Editing a minibinder against an archaeal winged helix-turn-helix protein

A leucine set among arginines was the most distinctive residue of this site, offering a patch of hydrocarbon on an otherwise largely positive surface. It lay in a loop of the target, a winged helix-turn-helix domain-containing protein from Archaea. The binder was a minibinder of 78 residues.

The target sequence, which may be one domain of the protein: MGQAEVVNFLKKCEKPVTRKEIADGLNWDPIRVSRLLKDLLKGKDIDFIEHQRDEASKLVGYVLLRRTRFFFLVEGYGD

The starting binder sequence: SMADDPNASPLERLAARLTPKLARVVARERGEDADEVAARLRRMSVEEIFAVMDKYGDEFEEENGIALEDPGAPLSQQ

The two are predicted to dock like this:
């Protein structure tokens, strides 16, 4: 459970966001959020843009250790 | 070692601190000896270490209970 909370958070976002940004916004453990994101991707309710470490680090404003996914709601989700 | 090198960049030192934990994850996933993997990782460039982290990052987070997206050095000194 928790998929609805992730979707509602993403509805408020004006841009794609990382797992950490979602976890911080919901005050949840990022590892738990990873499972919810995997389920939402499988249902095609969300998608992501993946940025390599350097570019992703620029986007979030601090050093990241690997390529990083930025998630967003798919238009017409729930169809 | 790069972890102790005062001339190494902060990123190089962070990568070196991650190496023991990363080596255990890689060794488990590949069926290799952890000490041999660690020695191999210590000879890698920062770029090569991050390529390994890209490949085994999910396993690293699960094994160590660590979110790799945390700011700074989530594994060492928060």

All structures and outcomes here were computed, and none was measured by experiment.

In the starting model, that leucine, target L65, was surrounded by binder L14 and L18 from helix 1, F50 from helix 3 and L68 from the loop that followed. Binder D54, D58, E61 and E69 faced the target's arginines. Each step was made on the best design so far, called the reference, and was compared with it. The starting design was the first reference.

Step 1 changed L to E at position 11 and E to Q at position 61. Of the two designs, the better predicted binder was the reference. Binder L11, in helix 1, had only grazed target R53 and V63, while binder E61, in helix 3, had formed salt bridges with target R19 and R66. Glutamine keeps the shape of glutamate but lacks its charge, a plausible cost, although either edit could have been responsible. The variant could not be placed reliably on the target, so its contacts were unknown.

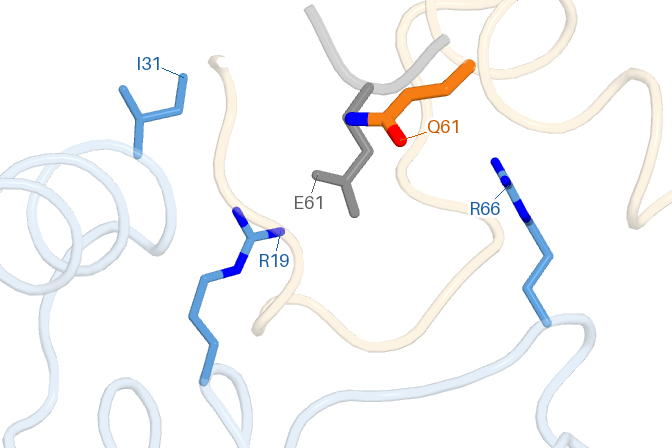
E to Q at binder position 61 is shown with target R19, I31 and R66, with the old side chain in gray, the new one in orange and target residues in blue. In every panel, a dashed line is a polar contact in that particular model; the description keeps to bonds found in a majority of the models.

Step 2 changed L to M at position 11 and F to N at position 50. In predicted binding, the advantage went to the reference. Binder F50 had rested against target R53 and L65, and an aromatic ring suits both an arginine's flat end and a leucine's hydrocarbon. Small, polar asparagine seemed a poor substitute, but with paired edits and no dependable model of the complex, that remained an inference.

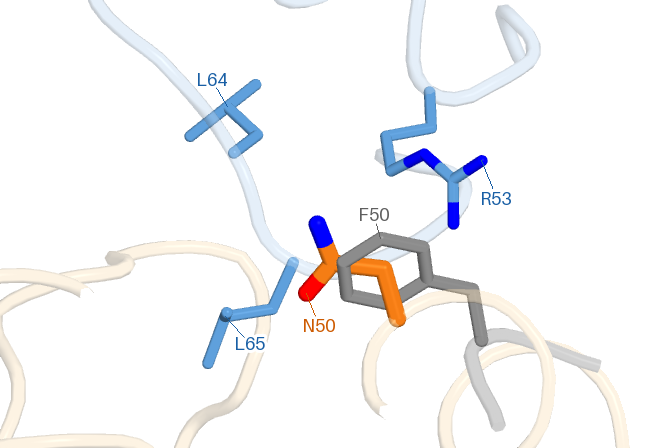
F to N at binder position 50 is shown with target R53, L64 and L65.

Step 3 changed E to G at position 69. Interaction with the target was predicted to be disfavoured. From the binder's loop, E69 had made a salt bridge with target R19, leaned on target K20 and hydrogen-bonded through its own backbone to target Y62. Glycine removes the side chain and makes a loop more flexible, and either effect could explain why the variant had no clear placement.

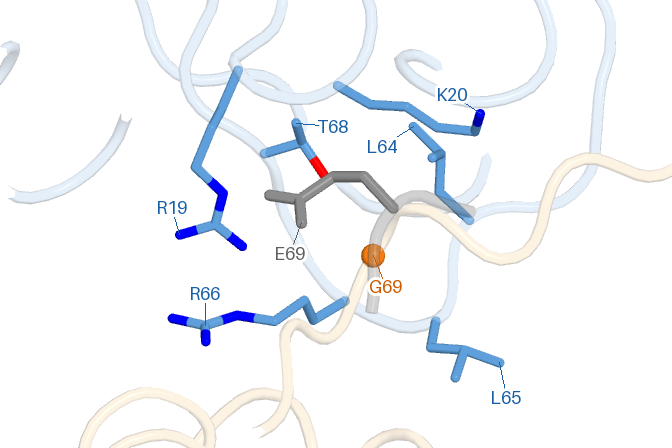
E to G at binder position 69 is shown with target R19, K20, L64, L65, R66 and T68.

Step 4 changed L to Y at position 11. The binder carrying this edit underperformed the reference in modelled binding. The leucine's light touch on target R53 and V63 did little to explain this, and the tyrosine's contacts were uncertain. Since glutamate and methionine had also appeared here in losing variants, leucine may simply have fitted this part of helix 1 better.

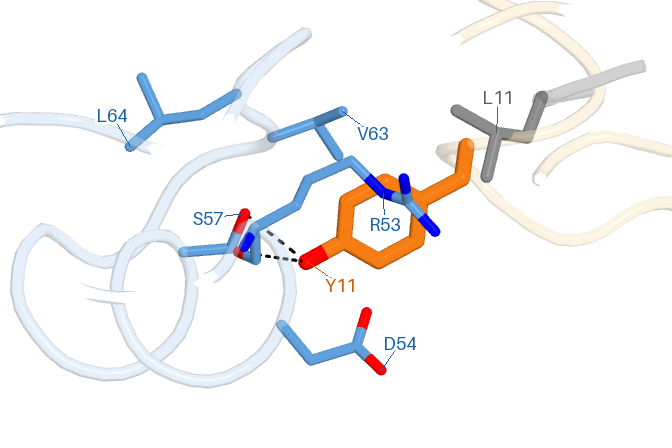
L to Y at binder position 11 is shown with target R53, D54, S57, V63 and L64.

Step 5 changed F to I at position 50. Against the reference, the variant lost on predicted affinity, and no trustworthy complex emerged. Isoleucine is hydrophobic, but it is shorter than phenylalanine and branches close to the backbone. The result suggested that lying against target R53 and L65 took the reach or flat face of the ring as well as its oily character.

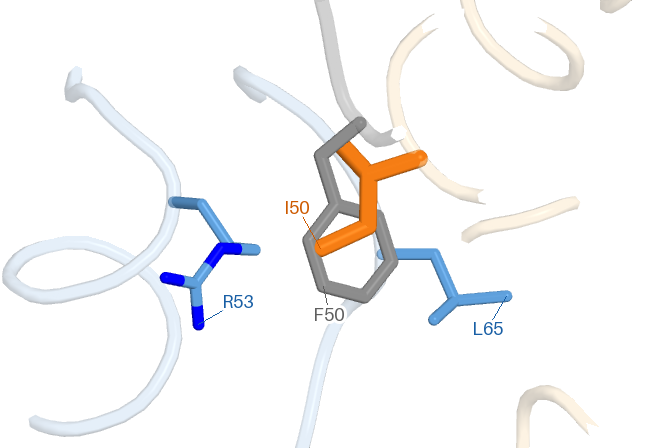
F to I at binder position 50 is shown with target R53 and L65.

Step 6 changed D to E at position 54 and D to H at position 58. Between variant and reference, the reference was expected to bind better. In helix 3, binder D54 had sat against target R66 and R67 and hydrogen-bonded to the backbone of R67, while binder D58 had formed a salt bridge with target R66. The extra carbon of glutamate could have misaligned the hydrogen bond, and mostly neutral histidine would replace a salt bridge poorly. The new contacts were unresolved, and the effects could not be separated.

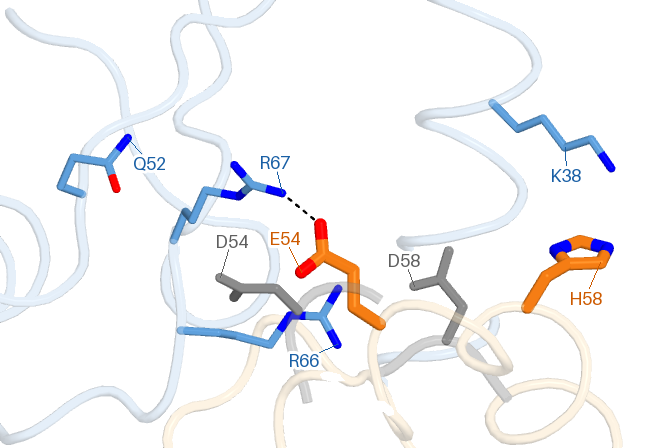
D to E at binder position 54 and D to H at position 58 are shown with target K38, Q52, R66 and R67.

Step 7 changed E to K at position 69. The computed binding comparison went to the reference. Where the glutamate had paired with target R19 beside target K20, lysine would bring a positive charge up to positive neighbours. Lost attraction, perhaps with added repulsion, was the likely cause, though the model gave no firm arrangement to inspect.

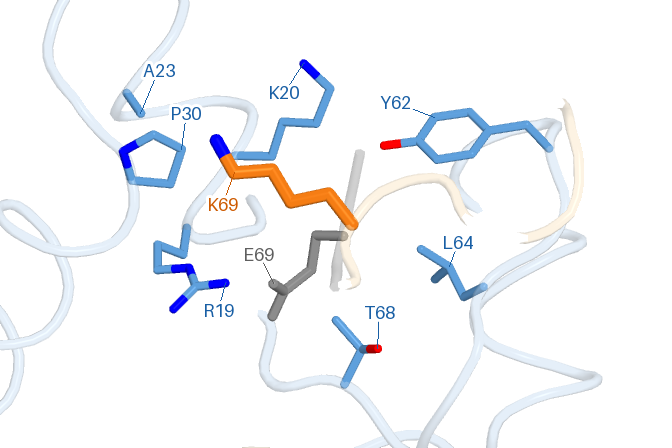
E to K at binder position 69, laid onto the reference's pose, is shown with target R19, K20, A23, P30, Y62, L64 and T68.

Step 8 changed F to R at position 50. Under this edit, the modelled interaction was disfavoured, and the binder's placement became uncertain. Arginine has length and a flat end, but it would put positive charge beside target R53 and offer less hydrocarbon to target L65. Together with asparagine and isoleucine, it pointed to a preference for a large, uncharged ring.

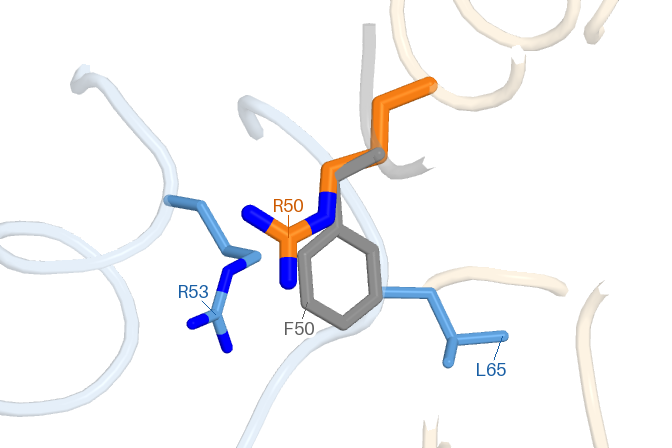
F to R at binder position 50 is shown with target R53 and L65.

Step 9 changed E to V at position 61. This variant fell short of the reference in predicted binding and had no well-defined bound position. Valine cannot form the glutamate's salt bridges to target R19 and R66, and it is also less comfortable in a helix. Loss of charge was an explanation it shared with the earlier glutamine.

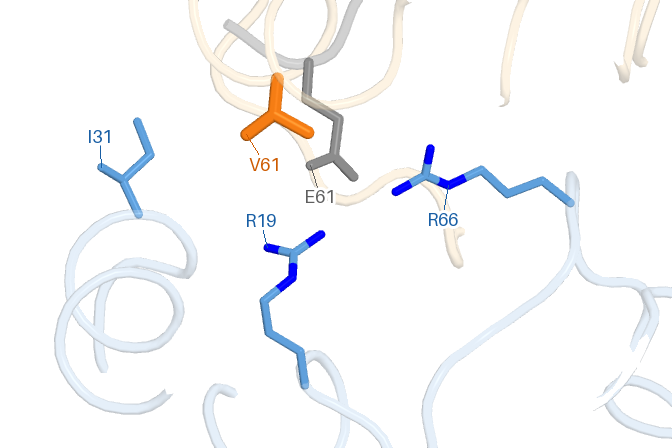
E to V at binder position 61 is shown with target R19, I31 and R66.

Step 10 changed D to L at position 54. Set against the reference, the variant lost on computed affinity. Leucine branches much as aspartate does, but has no side-chain oxygen to accept a hydrogen bond from the backbone of target R67, and no charge to complement the arginines. Its contacts could not be established. Read alongside step 6, the result suggested that this position suited a short acid.

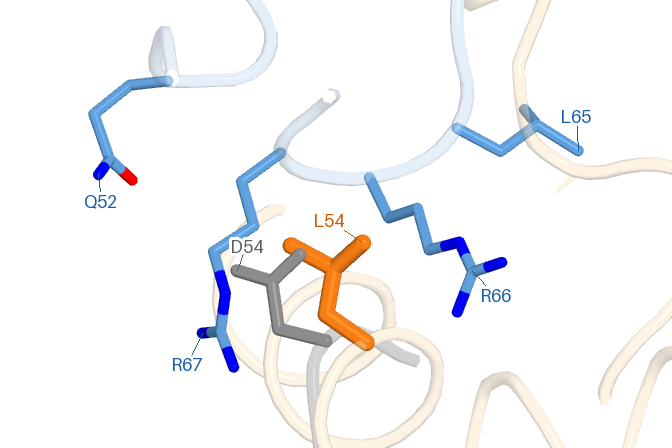
D to L at binder position 54, laid onto the reference's pose, is shown with target Q52, L65, R66 and R67.

Step 11 changed E to D at position 61. Of the pair, the reference was the better binder by prediction. Aspartate kept the charge on a side chain one carbon shorter, yet yielded no reliable complex. Charge alone therefore could not account for this position, and spanning target R19 and R66 probably required the full length of glutamate too.

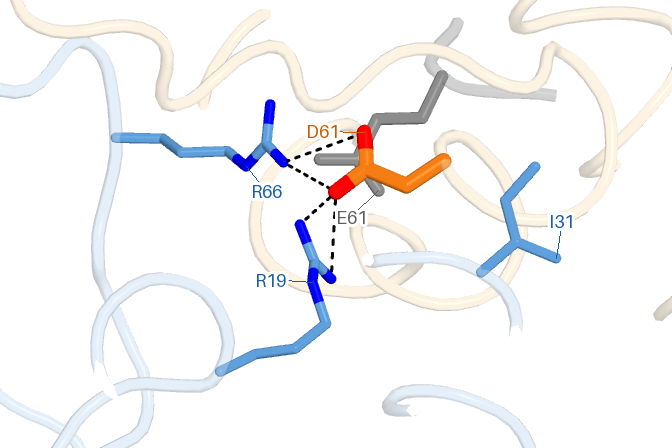
E to D at binder position 61 is shown with target R19, I31 and R66.

Step 12 changed E to Q at position 69 and G to A at position 72. The advantage in expected binding lay with the reference. Glutamine would give up the salt bridge to target R19. Binder G72 had made no lasting contact with the target, but glycine can permit loop shapes that alanine resists. Either edit could have mattered, and the variant's bound geometry remained unclear.

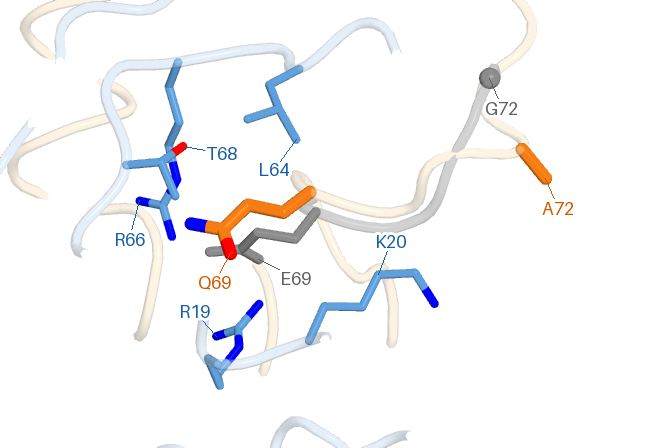
E to Q at binder position 69 and G to A at position 72 are shown with target R19, K20, L64, R66 and T68.

Step 13 changed E to Y at position 69. Interaction was computed to be less favourable, with no convincing placement of the binder. Tyrosine can stack against arginine or lysine, but that apparently did not make up for the salt bridge to target R19. Glycine, lysine, glutamine and tyrosine differ widely, and what they all removed was the negative charge.

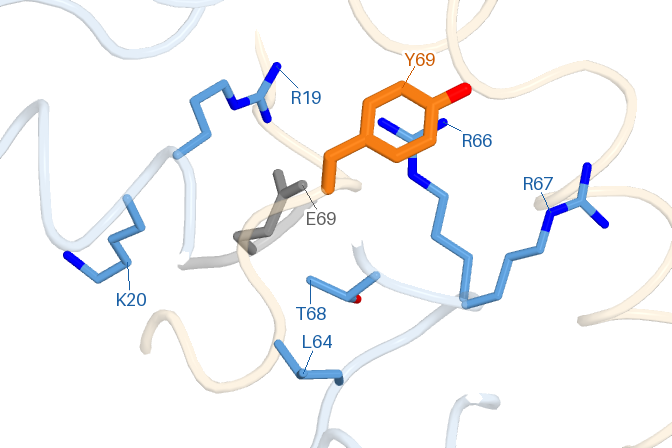
E to Y at binder position 69, laid onto the reference's pose, is shown with target R19, K20, L64, R66, R67 and T68.

Step 14 changed G to Y at position 57. The binder with this edit was predicted to underperform the reference. Binder G57, in helix 3, had just brushed target R66, the arginine also engaged by binder D54, D58 and E61. A side chain here may have crowded that arrangement, although the variant's model was too uncertain to show it.

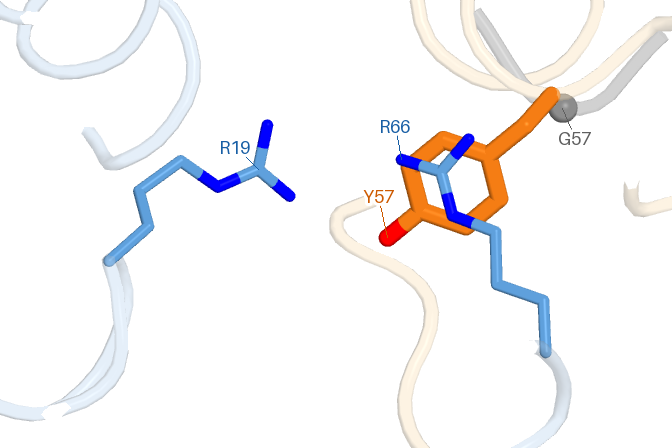
G to Y at binder position 57, laid onto the reference's pose, is shown with target R19 and R66.

Step 15 changed E to D at position 69 and P to L at position 71. Against the reference, the variant won on predicted affinity. Binder D69 kept the salt bridge to target R19 and the contact with target K20, and it hydrogen-bonded to the backbone of K20, while the bond to target Y62 was lost. Binder P71 had lain against target K20 and Y62, whereas L71 joined the hydrophobic group around target L65. Further along, binder S76 gained contact with target Y62 and a hydrogen bond to the backbone of target V63. The loop appeared to have resettled while keeping its charge, though neither edit could be credited alone. Both were carried forward in the new reference.

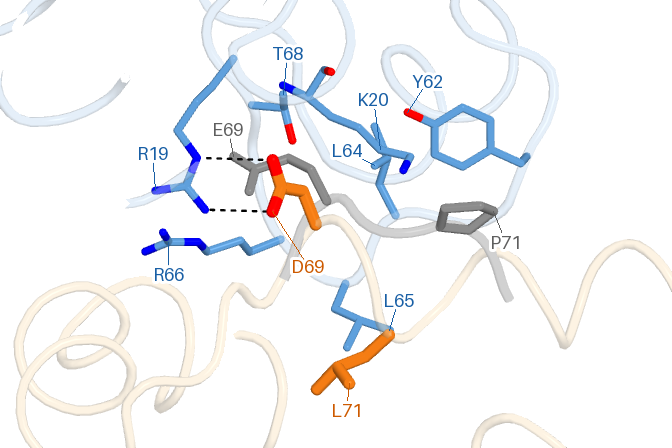
E to D at binder position 69 and P to L at position 71 are shown with target R19, K20, Y62, L64, L65, R66 and T68.

Step 16 changed A to L at position 15. Of the two designs, the better predicted binder was the variant, by a large margin. Binder A15, in helix 1, had made no consistent contact with the target, and L15 only skimmed target L65. So faint a contact did not explain so large a gain. The leucine may have filled space within the binder and steadied the residues around target L65. This variant became the reference.

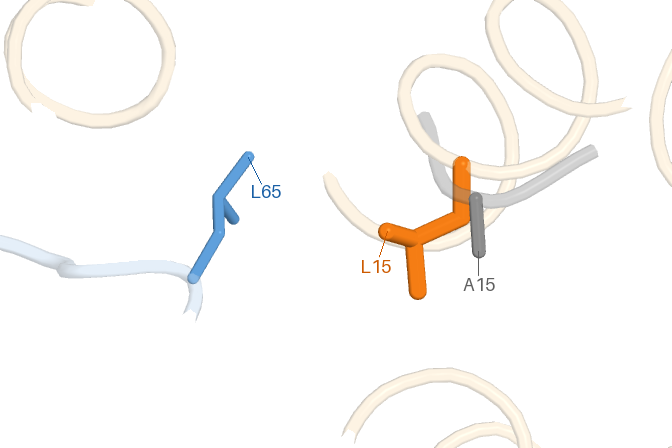
A to L at binder position 15 is shown with target L65.

Step 17 changed G to D at position 57 and L to M at position 71. In predicted binding, the reference held a large advantage. An acid near target R66 might seem attractive, but aspartate, like tyrosine before it, could have taken up room that glycine left free. Flexible methionine might also have fitted target L65 less snugly than leucine. No credible complex was obtained, and the loss could not be assigned to either edit.

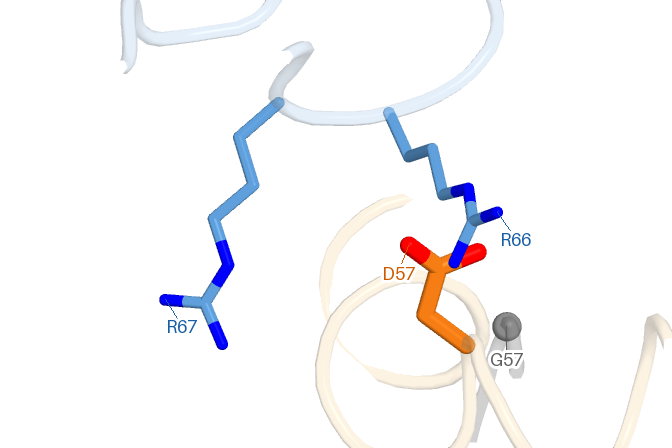
G to D at binder position 57, laid onto the reference's pose, is shown with target R66 and R67.

Step 18 changed M to F at position 53. Interaction with the target was predicted to be favoured. Binder M53, in helix 3, had scarcely reached target L65 and R66, whereas F53 pressed against L65, probably covering it better with a broad, rigid ring. Elsewhere, binder L11 settled onto target V63, and the backbones of binder D54 and D69 gained hydrogen bonds to target R67 and Y62, respectively. In exchange, binder L14, D69 and A73 lost their respective packing against target L65, K20 and Y62. The edit was kept.

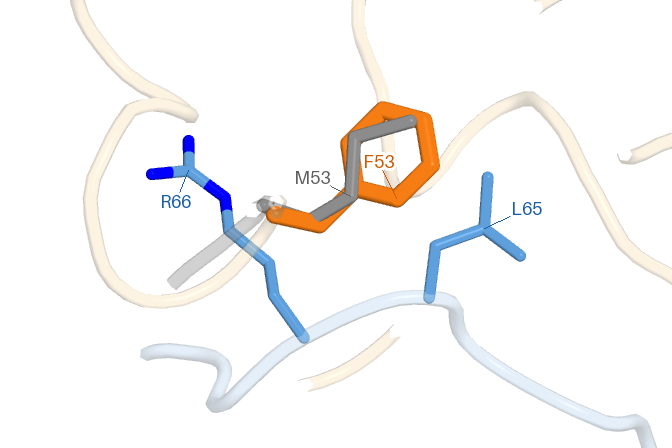
M to F at binder position 53 is shown with target L65 and R66.

That variant was the best design overall, with a confidently modelled interface and far better predicted binding than the start. It carried A to L at position 15, M to F at position 53, E to D at position 69 and P to L at position 71.

The final binder sequence: SMADDPNASPLERLLARLTPKLARVVARERGEDADEVAARLRRMSVEEIFAVFDKYGDEFEEENGIALDDLGAPLSQQ

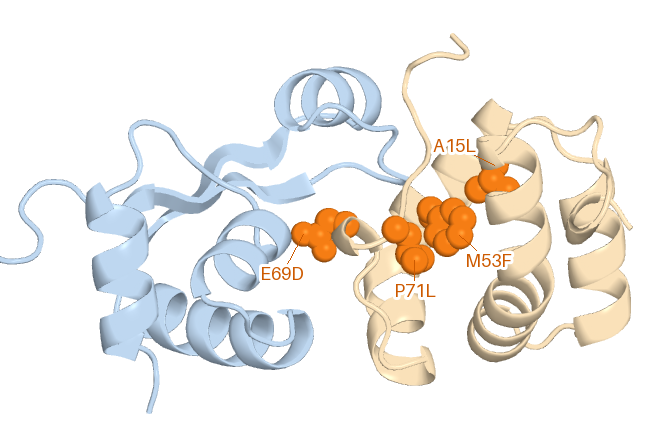
The whole final complex is shown with the target in pale blue, the binder in pale orange and the side chains that differ from the start as orange spheres.

For this target, the predictions favoured a hydrophobic cover for L65, bordered by carefully placed acids. Binder F50, F53 and L71 supplied the cover, with L15 at its edge and L11 on target V63. Along helix 3, the favoured acids were a short D54 at the backbone of target R67, D58 at target R66 and a longer E61 between target R19 and R66. In the loop, binder D69 paired with target R19 and binder D70 with target K20. Binder A67, L68, A73 and L75 extended the interface over target P30, R66 and the region around V63, although they, like D70, were never edited.

The predictions argued against giving up the ring at binder position 50, removing the acid at 54, 61 or 69, shortening it at 61, or putting a bulky tyrosine at 11 or 57. They favoured large nonpolar side chains around the target's leucine, and acids whose length as well as charge suited the arginines beside it.